Designing a small helical binder for bacterioferritin

Bacterioferritin is an iron storage protein of bacteria. The site considered here is a helical surface and the loop beside it.

Target sequence: MDEKLKALIEGLNRDLNAEINTIIRYIRHASVMKGLAGHEVRELLQQEITDEVKHATYIADKIVALGGTPKVQPEAPSEVFDWREVLQDSLKFELEAIAGYRERARQAEAVGDIGLRATLEMFAEDETRHKEEIERLLGGPPL

The binder has 65 residues in three helices, and its starting sequence is: MFDWSIVIDFIAGGDPELEQVLREFFAILRRFAAVPNSFSPEGRELKRQIIEKLDRLEEIARRLQ

The two are predicted to dock like this:
């Protein structure tokens, strides 16, 4: 297997697990949020989870199409119950997702898979939209 | 097609009611991901079902705590 293609598949598996763990976090945090501010966080997470499932599904299928094997390594989320901490935790992972998809798009182009590059750029746009919504609820960009 | 069973089992932790609701939830999410236009009547109905299942998951999770 070509070294660039192997690295791309390894990166896609990292992205897949980041998406899986985001989905787990959304389910966990939405299940325990309370109060008026917690209601707003739950509404946000409910709207965003569908993007993450779409991303994970696409990435897993693409890994197989490239000759790789999707690796699934679920992790327990942090035990946070405060709405601000939940949003700050989610913001951290959105920033990591944006950076990951940016690098993955460059890797996809380097192997000549323009369709994958374009899709990963769209995923980065989705995560940027999530980041901006979280920032609005937190009162603006992190200090 | 990606099999969500490992993720479902991880979240469910052996609870059969939670497992069943999670299986239904992920089935709806996969259907929604496949809809070409999420603002179509089908897309809107699936999104409504997603919200309903998430509410059920919250209810079950509180019971298990």
């Amino acid at each position: 297997m070509d070294e660039k293609l192997k690295a791309l598949i390894e990166g896609l598996n990292r992205d897949l697990n980041a998406e899986i763990n985001t989905i787990i976090r959304y389910i966990r945090h939405a299940s325990v949020m309370k109060g008026l501010a917690g209601h707003e966080v739950r509404e946000l997470l409910q709207q965003e989870i569908t993007d993450e499932v779409k991303h994970a599904t696409y990435i897993a299928d693409k890994i197989v199409a490239l000759g790789g094997t999707p690796k699934v390594q679920p992790e327990a989320p942090s035990e946070v119950f405060d709405w601000r901490e939940v949003l700050q935790d989610s913001l951290k992972f959105e920033l990591e997702a944006i950076a990951g998809y940016r690098e993955r798009a460059r890797q996809a182009e380097a192997v000549g898979d323009i369709g994958l590059r374009a899709t990963l750029e769209m995923f980065a746009e989705d995560e940027t939209r999530h980041k901006e919504e979280i920032e609005r609820l937190l009162g603006g960009p992190p200090l | 097609m990606f099999d969500w069973s490992i993720v479902i089992d991880f979240i469910a932790g052996g609870d059969p009611e939670l497992e069943q609701v999670l299986r239904e939830f992920f089935a709806i999410l996969r259907r929604f991901a496949a809809v070409p236009n999420s603002f179509s009547p089908e897309g809107r109905e699936l999104k409504r079902q997603i919200i309903e299942k998430l509410d059920r998951l919250e209810e079950i999770a509180r019971r298990l705590q």

The target's helices offer nonpolar side chains such as I20, I23, I24, I27, I49 and V53, along with polar ones such as S31, R42, Q46, T50 and K54. Its loop adds P70, V72, P74, E75 and A76.

Nothing here is measured in a laboratory: structures and effects on binding are all computed. Each trial alters the parent sequence, meaning the best design so far, and is compared with it.

Q: In trial 1, what does W4->V do in the binder's first helix?

A: Computed binding goes down sharply, and the parent sequence stays. W4 lies against target I23 and A56, and with valine there the binder cannot be placed on the target with confidence. A short branched side chain probably cannot span the nonpolar surface that the broad tryptophan ring covers.

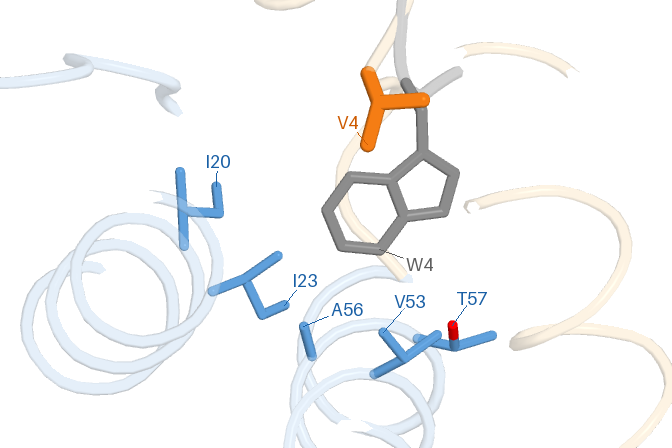
W4->V is overlaid on the parent's pose near target I20, I23, V53, A56 and T57, with the old side chain gray, the new one orange and target residues blue. Here and below, any dashes link polar atoms that lie close in one sampled model; the text counts only contacts that most of the models share.

Q: Trial 2 makes I51->H/R62->E in the third helix. How does the pair fare?

A: The modelled interaction gets stronger, and both changes enter the parent sequence. I51 rests against target Q46, whereas histidine forms a hydrogen bond with it. R62 has no steady partner, whereas glutamate makes a salt bridge with target K34. Both new side chains complement their polar neighbours, but since they arrive together, neither can be given the credit.

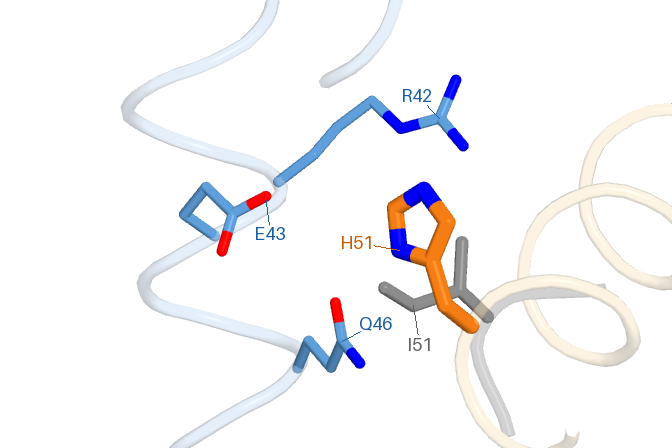
I51->H is shown with target R42, E43 and Q46.

Q: What follows from F10->H, in the first helix, in trial 3?

A: The variant is far inferior by the score and is dropped. F10 reaches from target I24 across to P74, E75 and A76 in the loop. Histidine keeps only P74, and binder I11 also loses a contact with target I27. The likely lesson is that a smaller, more polar ring is a poor fit between this helix and loop.

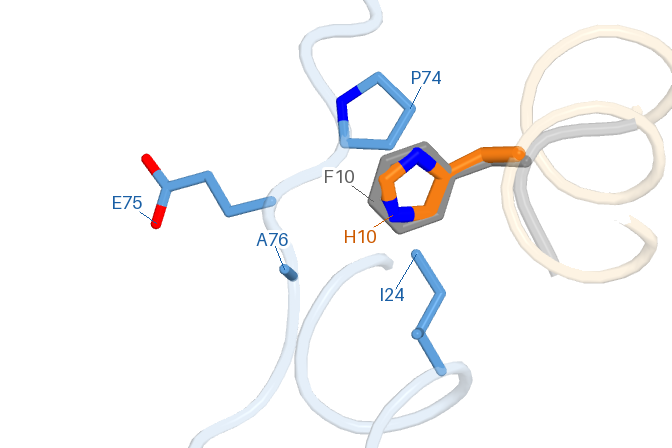
F10->H is shown with target I24, P74, E75 and A76.

Q: Trial 4 trades a charge for a ring in the third helix, with E58->F. Does it matter?

A: Computed binding is about the same, so E58 stays. Glutamate touches target A30 and forms a salt bridge with target R42. Phenylalanine gives up the bridge but lies against target A30, S31, R42 and Q46, while binder L22 loses touch with target I27. The wider packing may roughly repay these losses.

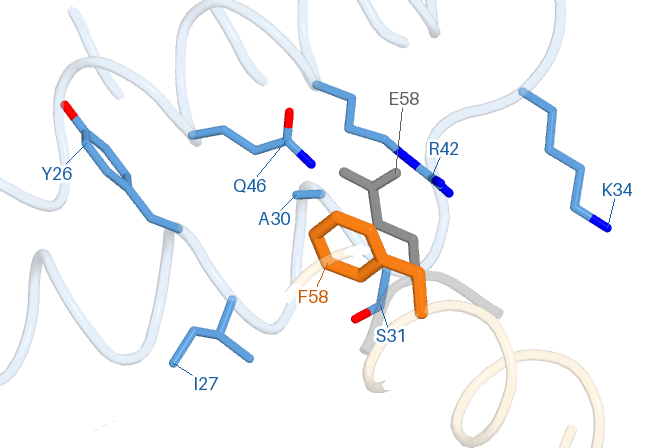
E58->F is shown among target residues including A30, S31, R42 and Q46.

Q: What happens in trial 5, when L29->G removes a side chain from the second helix?

A: This design is superior by the score and becomes the parent sequence. Leucine sits against target V53, which glycine only grazes. Other contacts appear, however: binder F2 with target P70, binder F25 with target V53, and binder A33 with target T57. Meanwhile binder L22 and F26 leave target I27. Glycine usually costs a helix some stability, so the gain may come from room for the helix to settle differently against the target.

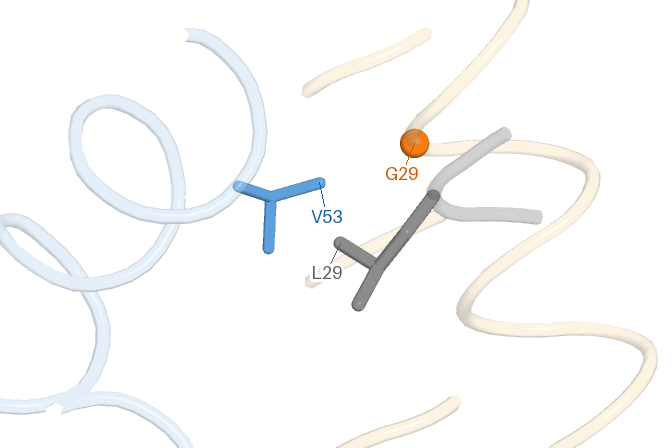
L29->G is shown opposite target V53.

Q: Trial 6 makes F2->R/I6->T near the binder's amino terminus. What is the result?

A: The pair is predicted to be very harmful and is not kept. In the parent, F2 contacts target A60, P70 and V72, and I6 contacts target V72 and P74. The variant has no reliable placement on the target. A charged side chain and a small polar one probably suit this nonpolar patch badly, though their separate effects are unknown.

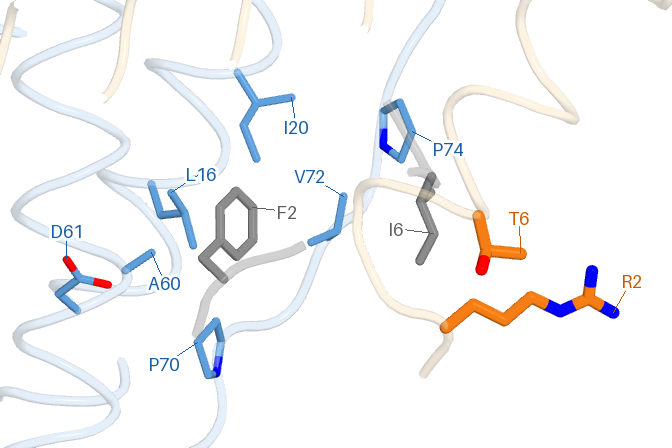
F2->R/I6->T is overlaid on the parent's pose near target residues including A60, P70, V72 and P74.

Q: How does R30->V, in the second helix, turn out in trial 7?

A: It is predicted to be harmless but no help, and R30 remains. Arginine has no consistent target contact in this comparison, and valine only brushes target V53 and T57. Little seems to be lost or gained.

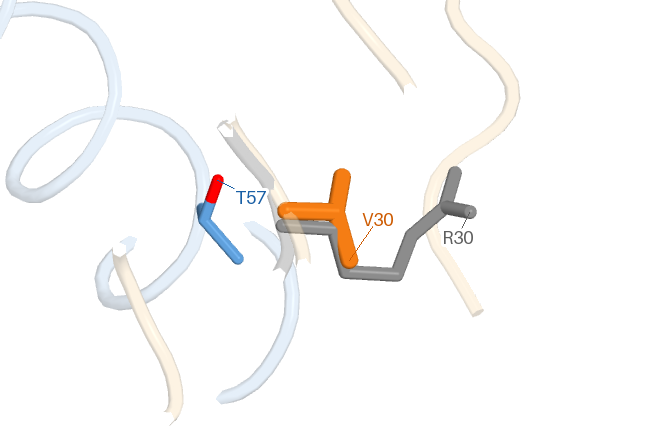
R30->V is shown with target T57.

Q: Trial 8 enlarges a side chain late in the third helix, with A61->L. What does that do?

A: Computed binding goes up, and L61 joins the parent sequence. Alanine hardly reaches target S31, while leucine settles against it. Binder H51 stops packing against target Q46, but filling the space beside the serine appears to be worth more.

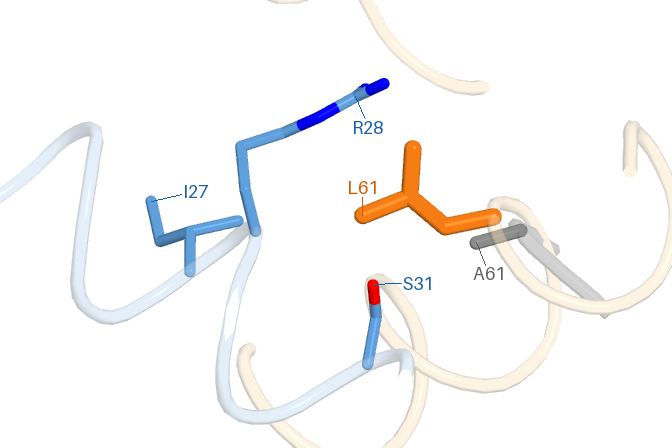
A61->L is shown with target I27, R28 and S31.

Q: In trial 9, I50->M exchanges one nonpolar residue for another in the same helix. Is there a difference?

A: The change is predicted to be helpful and is carried forward. Isoleucine contacts target T50, and methionine keeps that contact while extending to target V53. Its longer, unbranched side chain plausibly reaches a surface that isoleucine cannot, although the two are similar in volume.

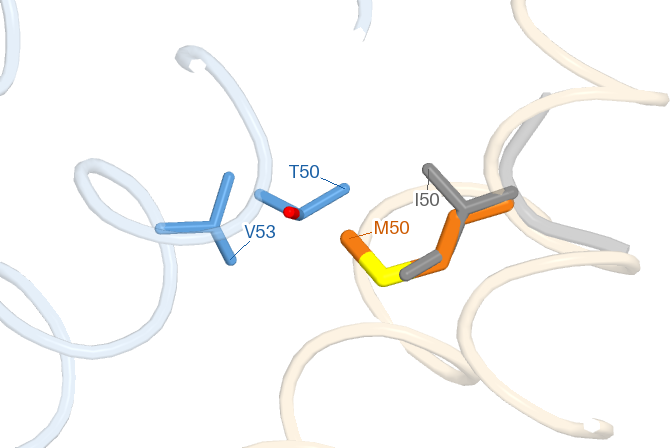
I50->M is shown with target T50 and V53.

Q: What comes of L54->H, midway along the third helix, in trial 10?

A: The two designs are about level by the score, so L54 stays. Leucine lies against target Q46 and I49. Histidine keeps both and adds target I27, while binder F25 gains target I49 and binder H51 regains its packing on target Q46. The contacts do not explain why these additions bring no benefit.

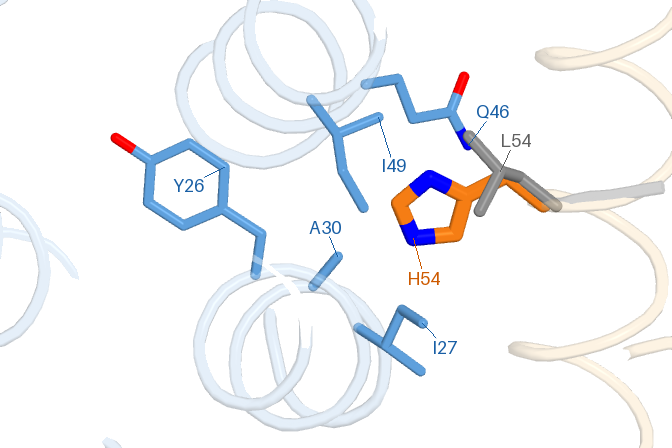
L54->H is shown with target Y26, I27, A30, Q46 and I49.

Q: Trial 11 puts an acid in the second helix, with G29->E. How does the design respond?

A: The modelled interaction gets much weaker, and glycine is retained. Glutamate presses on target V53, which glycine scarcely meets. Binder W4 gains target V53 and binder E62 pairs with target K34. However, binder F2 loses target P70, binder F26 loses target I23, and a salt bridge that the current parent makes from binder R30 to target D61 disappears. As with leucine, a side chain here may hold the helix out of position, and a charge against valine could add to the cost.

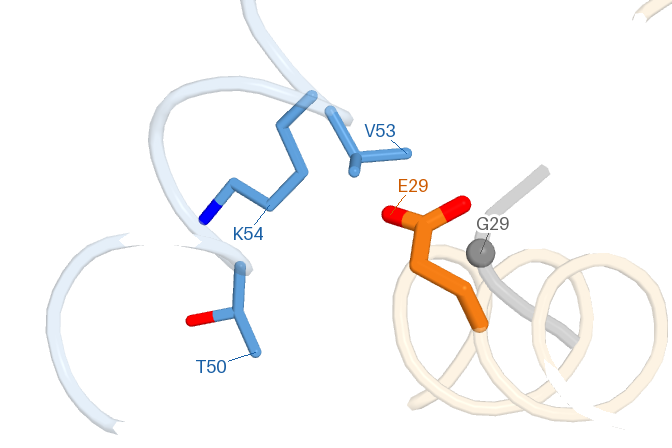
G29->E is shown with target T50, V53 and K54.

Q: What about two isoleucines, G29->I/L61->I, in trial 12?

A: Computed binding goes down a long way, and neither change is kept. I61 contacts target S31 just as leucine does. I29 now rests on target V53, while binder F25 shifts from that valine to target I49. Binder E62 gains a salt bridge with target K34, but the links from binder F2 to target P70 and from binder R30 to target D61 are lost again. The resemblance to trial 11 points to crowding at position 29, though this pair alone cannot establish it.

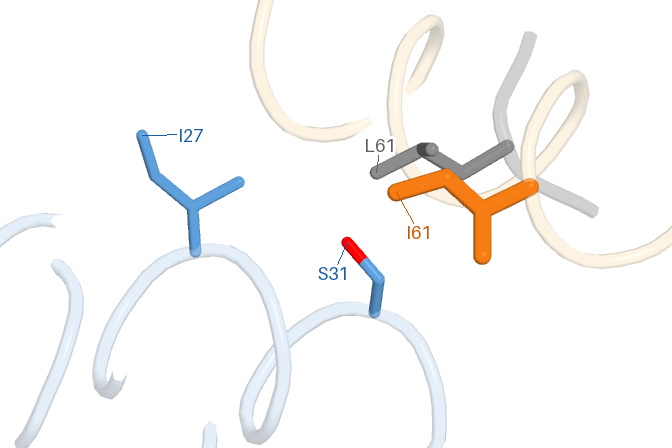
L61->I is shown with target I27 and S31.

Q: Trial 13 makes L54->V/E58->Q in the third helix. Where does that leave the design?

A: The modelled interaction is essentially unchanged, and the parent sequence stands. Valine keeps target Q46 but loses target I49. Glutamine stays against target A30 and S31, and replaces glutamate's salt bridge to target R42 and hydrogen bond to target Q46 with hydrogen bonds to the target backbone at I27 and S31. Binder D55 also loses its bridge to target R42, while binder E62 gains one. This polar region seems to accept more than one arrangement.

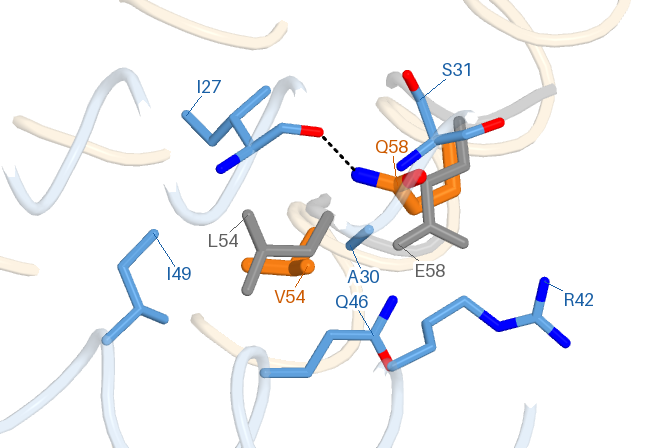
L54->V/E58->Q is shown with target I27, A30, S31, R42, Q46 and I49.

Q: In trial 14, what is the effect of F32->L/D55->A, in the second and third helices?

A: Together they are predicted to be about neutral, and they are not adopted. F32 contacts target T50 and K54, of which leucine keeps only K54. Alanine gives up the salt bridge from D55 to target R42 and just skims target Q46, while binder F25 gains target I49. Either the lost contacts contribute little or the new one offsets them.

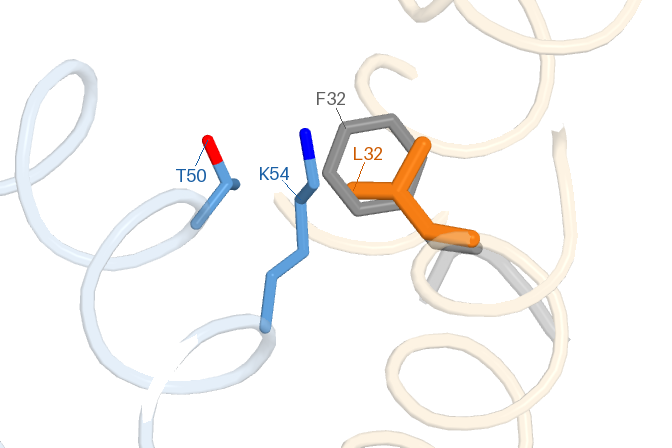
F32->L is shown with target T50 and K54.

Q: Trial 15 combines D55->E/L61->I in the third helix. How does it compare?

A: It roughly ties with the parent sequence by the score and is set aside. Glutamate preserves the salt bridge with target R42, although it sits near the like charge of target E43. Isoleucine preserves the contact with target S31. Seeing I61 tolerated here strengthens the inference that G29->I causes the drop in trial 12.

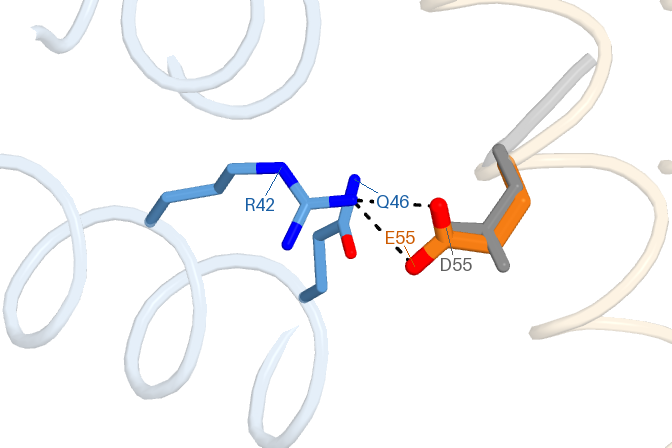
D55->E is shown with target R42 and Q46.

Q: What does F32->H do in the second helix in trial 16?

A: Computed binding holds about steady, and F32 stays. Where phenylalanine lies against target T50 and K54, histidine makes only a glancing contact with T50, and binder S38 loses its hydrogen bond to target K54. Taken with trial 14, this suggests that position 32 bears little load. The same substitution is very costly at binder position 10, so its effect depends on the surroundings.

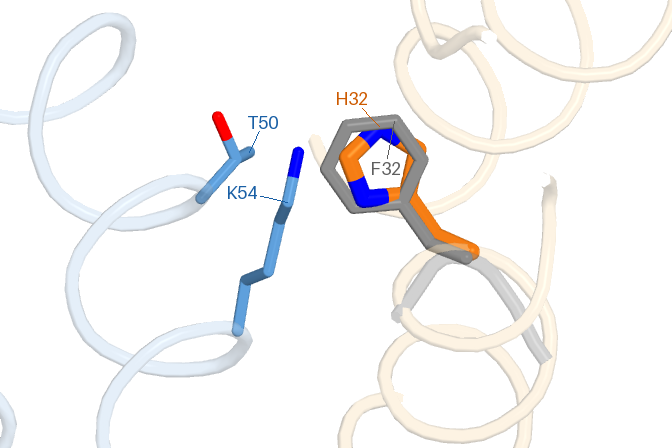
F32->H is shown with target T50 and K54.

Q: Trial 17 swaps basic residues in the third helix, with K47->R. What is the outcome?

A: The modelled interaction is neither clearly stronger nor weaker, so K47 remains. Lysine rests on target T50. Arginine does too, and adds a hydrogen bond to it and a salt bridge with target D51, while the backbone of binder I11 gains a hydrogen bond to target R28. These polar bonds may do little more than replace bonds to water.

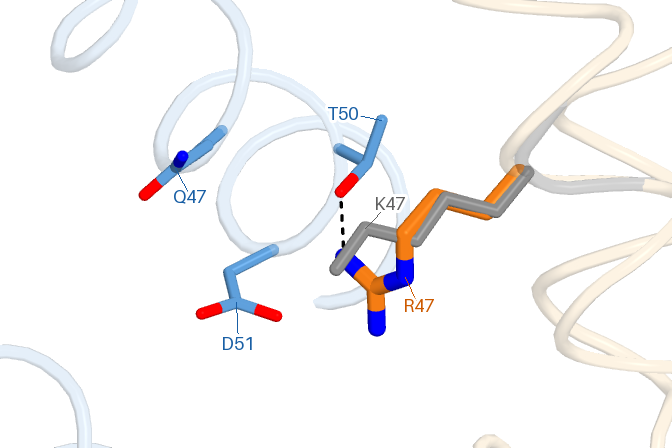
K47->R is shown with target Q47, T50 and D51.

The best design overall is the one from trial 9, which carries L29->G/I50->M/I51->H/A61->L/R62->E. It is far superior to the start by the score, and its interface is predicted with confidence.

Final sequence: MFDWSIVIDFIAGGDPELEQVLREFFAIGRRFAAVPNSFSPEGRELKRQMHEKLDRLEEILERLQ

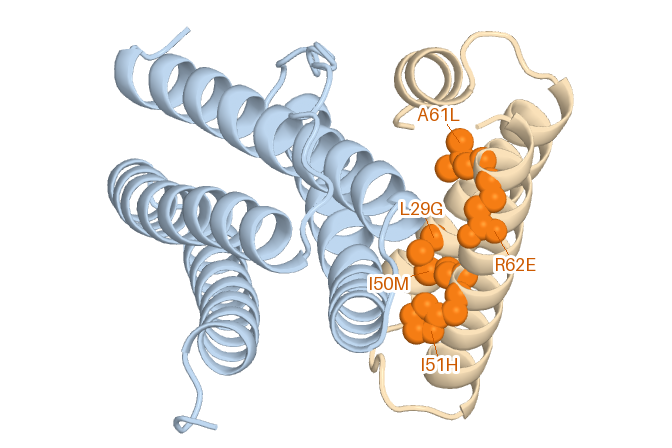
The whole final complex is shown with the target pale blue, the binder pale orange and the side chains that differ from the start as orange spheres.

For this target, the predictions favor large nonpolar side chains near the binder's amino terminus: W4 on target I23 and A56, F10 between target I24 and the loop, and F2 and I6, tested only together, around target V72. Opposite target V53 they favor glycine at binder position 29, with F25, F26 and a long, flexible M50 meeting that valine instead. Along the third helix they also favor a leucine-sized residue at 61 against target S31, and the polar pair H51 and E62, although the salt bridge from E62 comes and goes and is absent from the final model.

Binder positions 30, 32, 47, 54, 55 and 58 accept the alternatives tried with little predicted effect, even when contacts are added. The predictions argue against making the amino-terminal anchors smaller or more polar, and against putting a bulky side chain, charged or not, at position 29.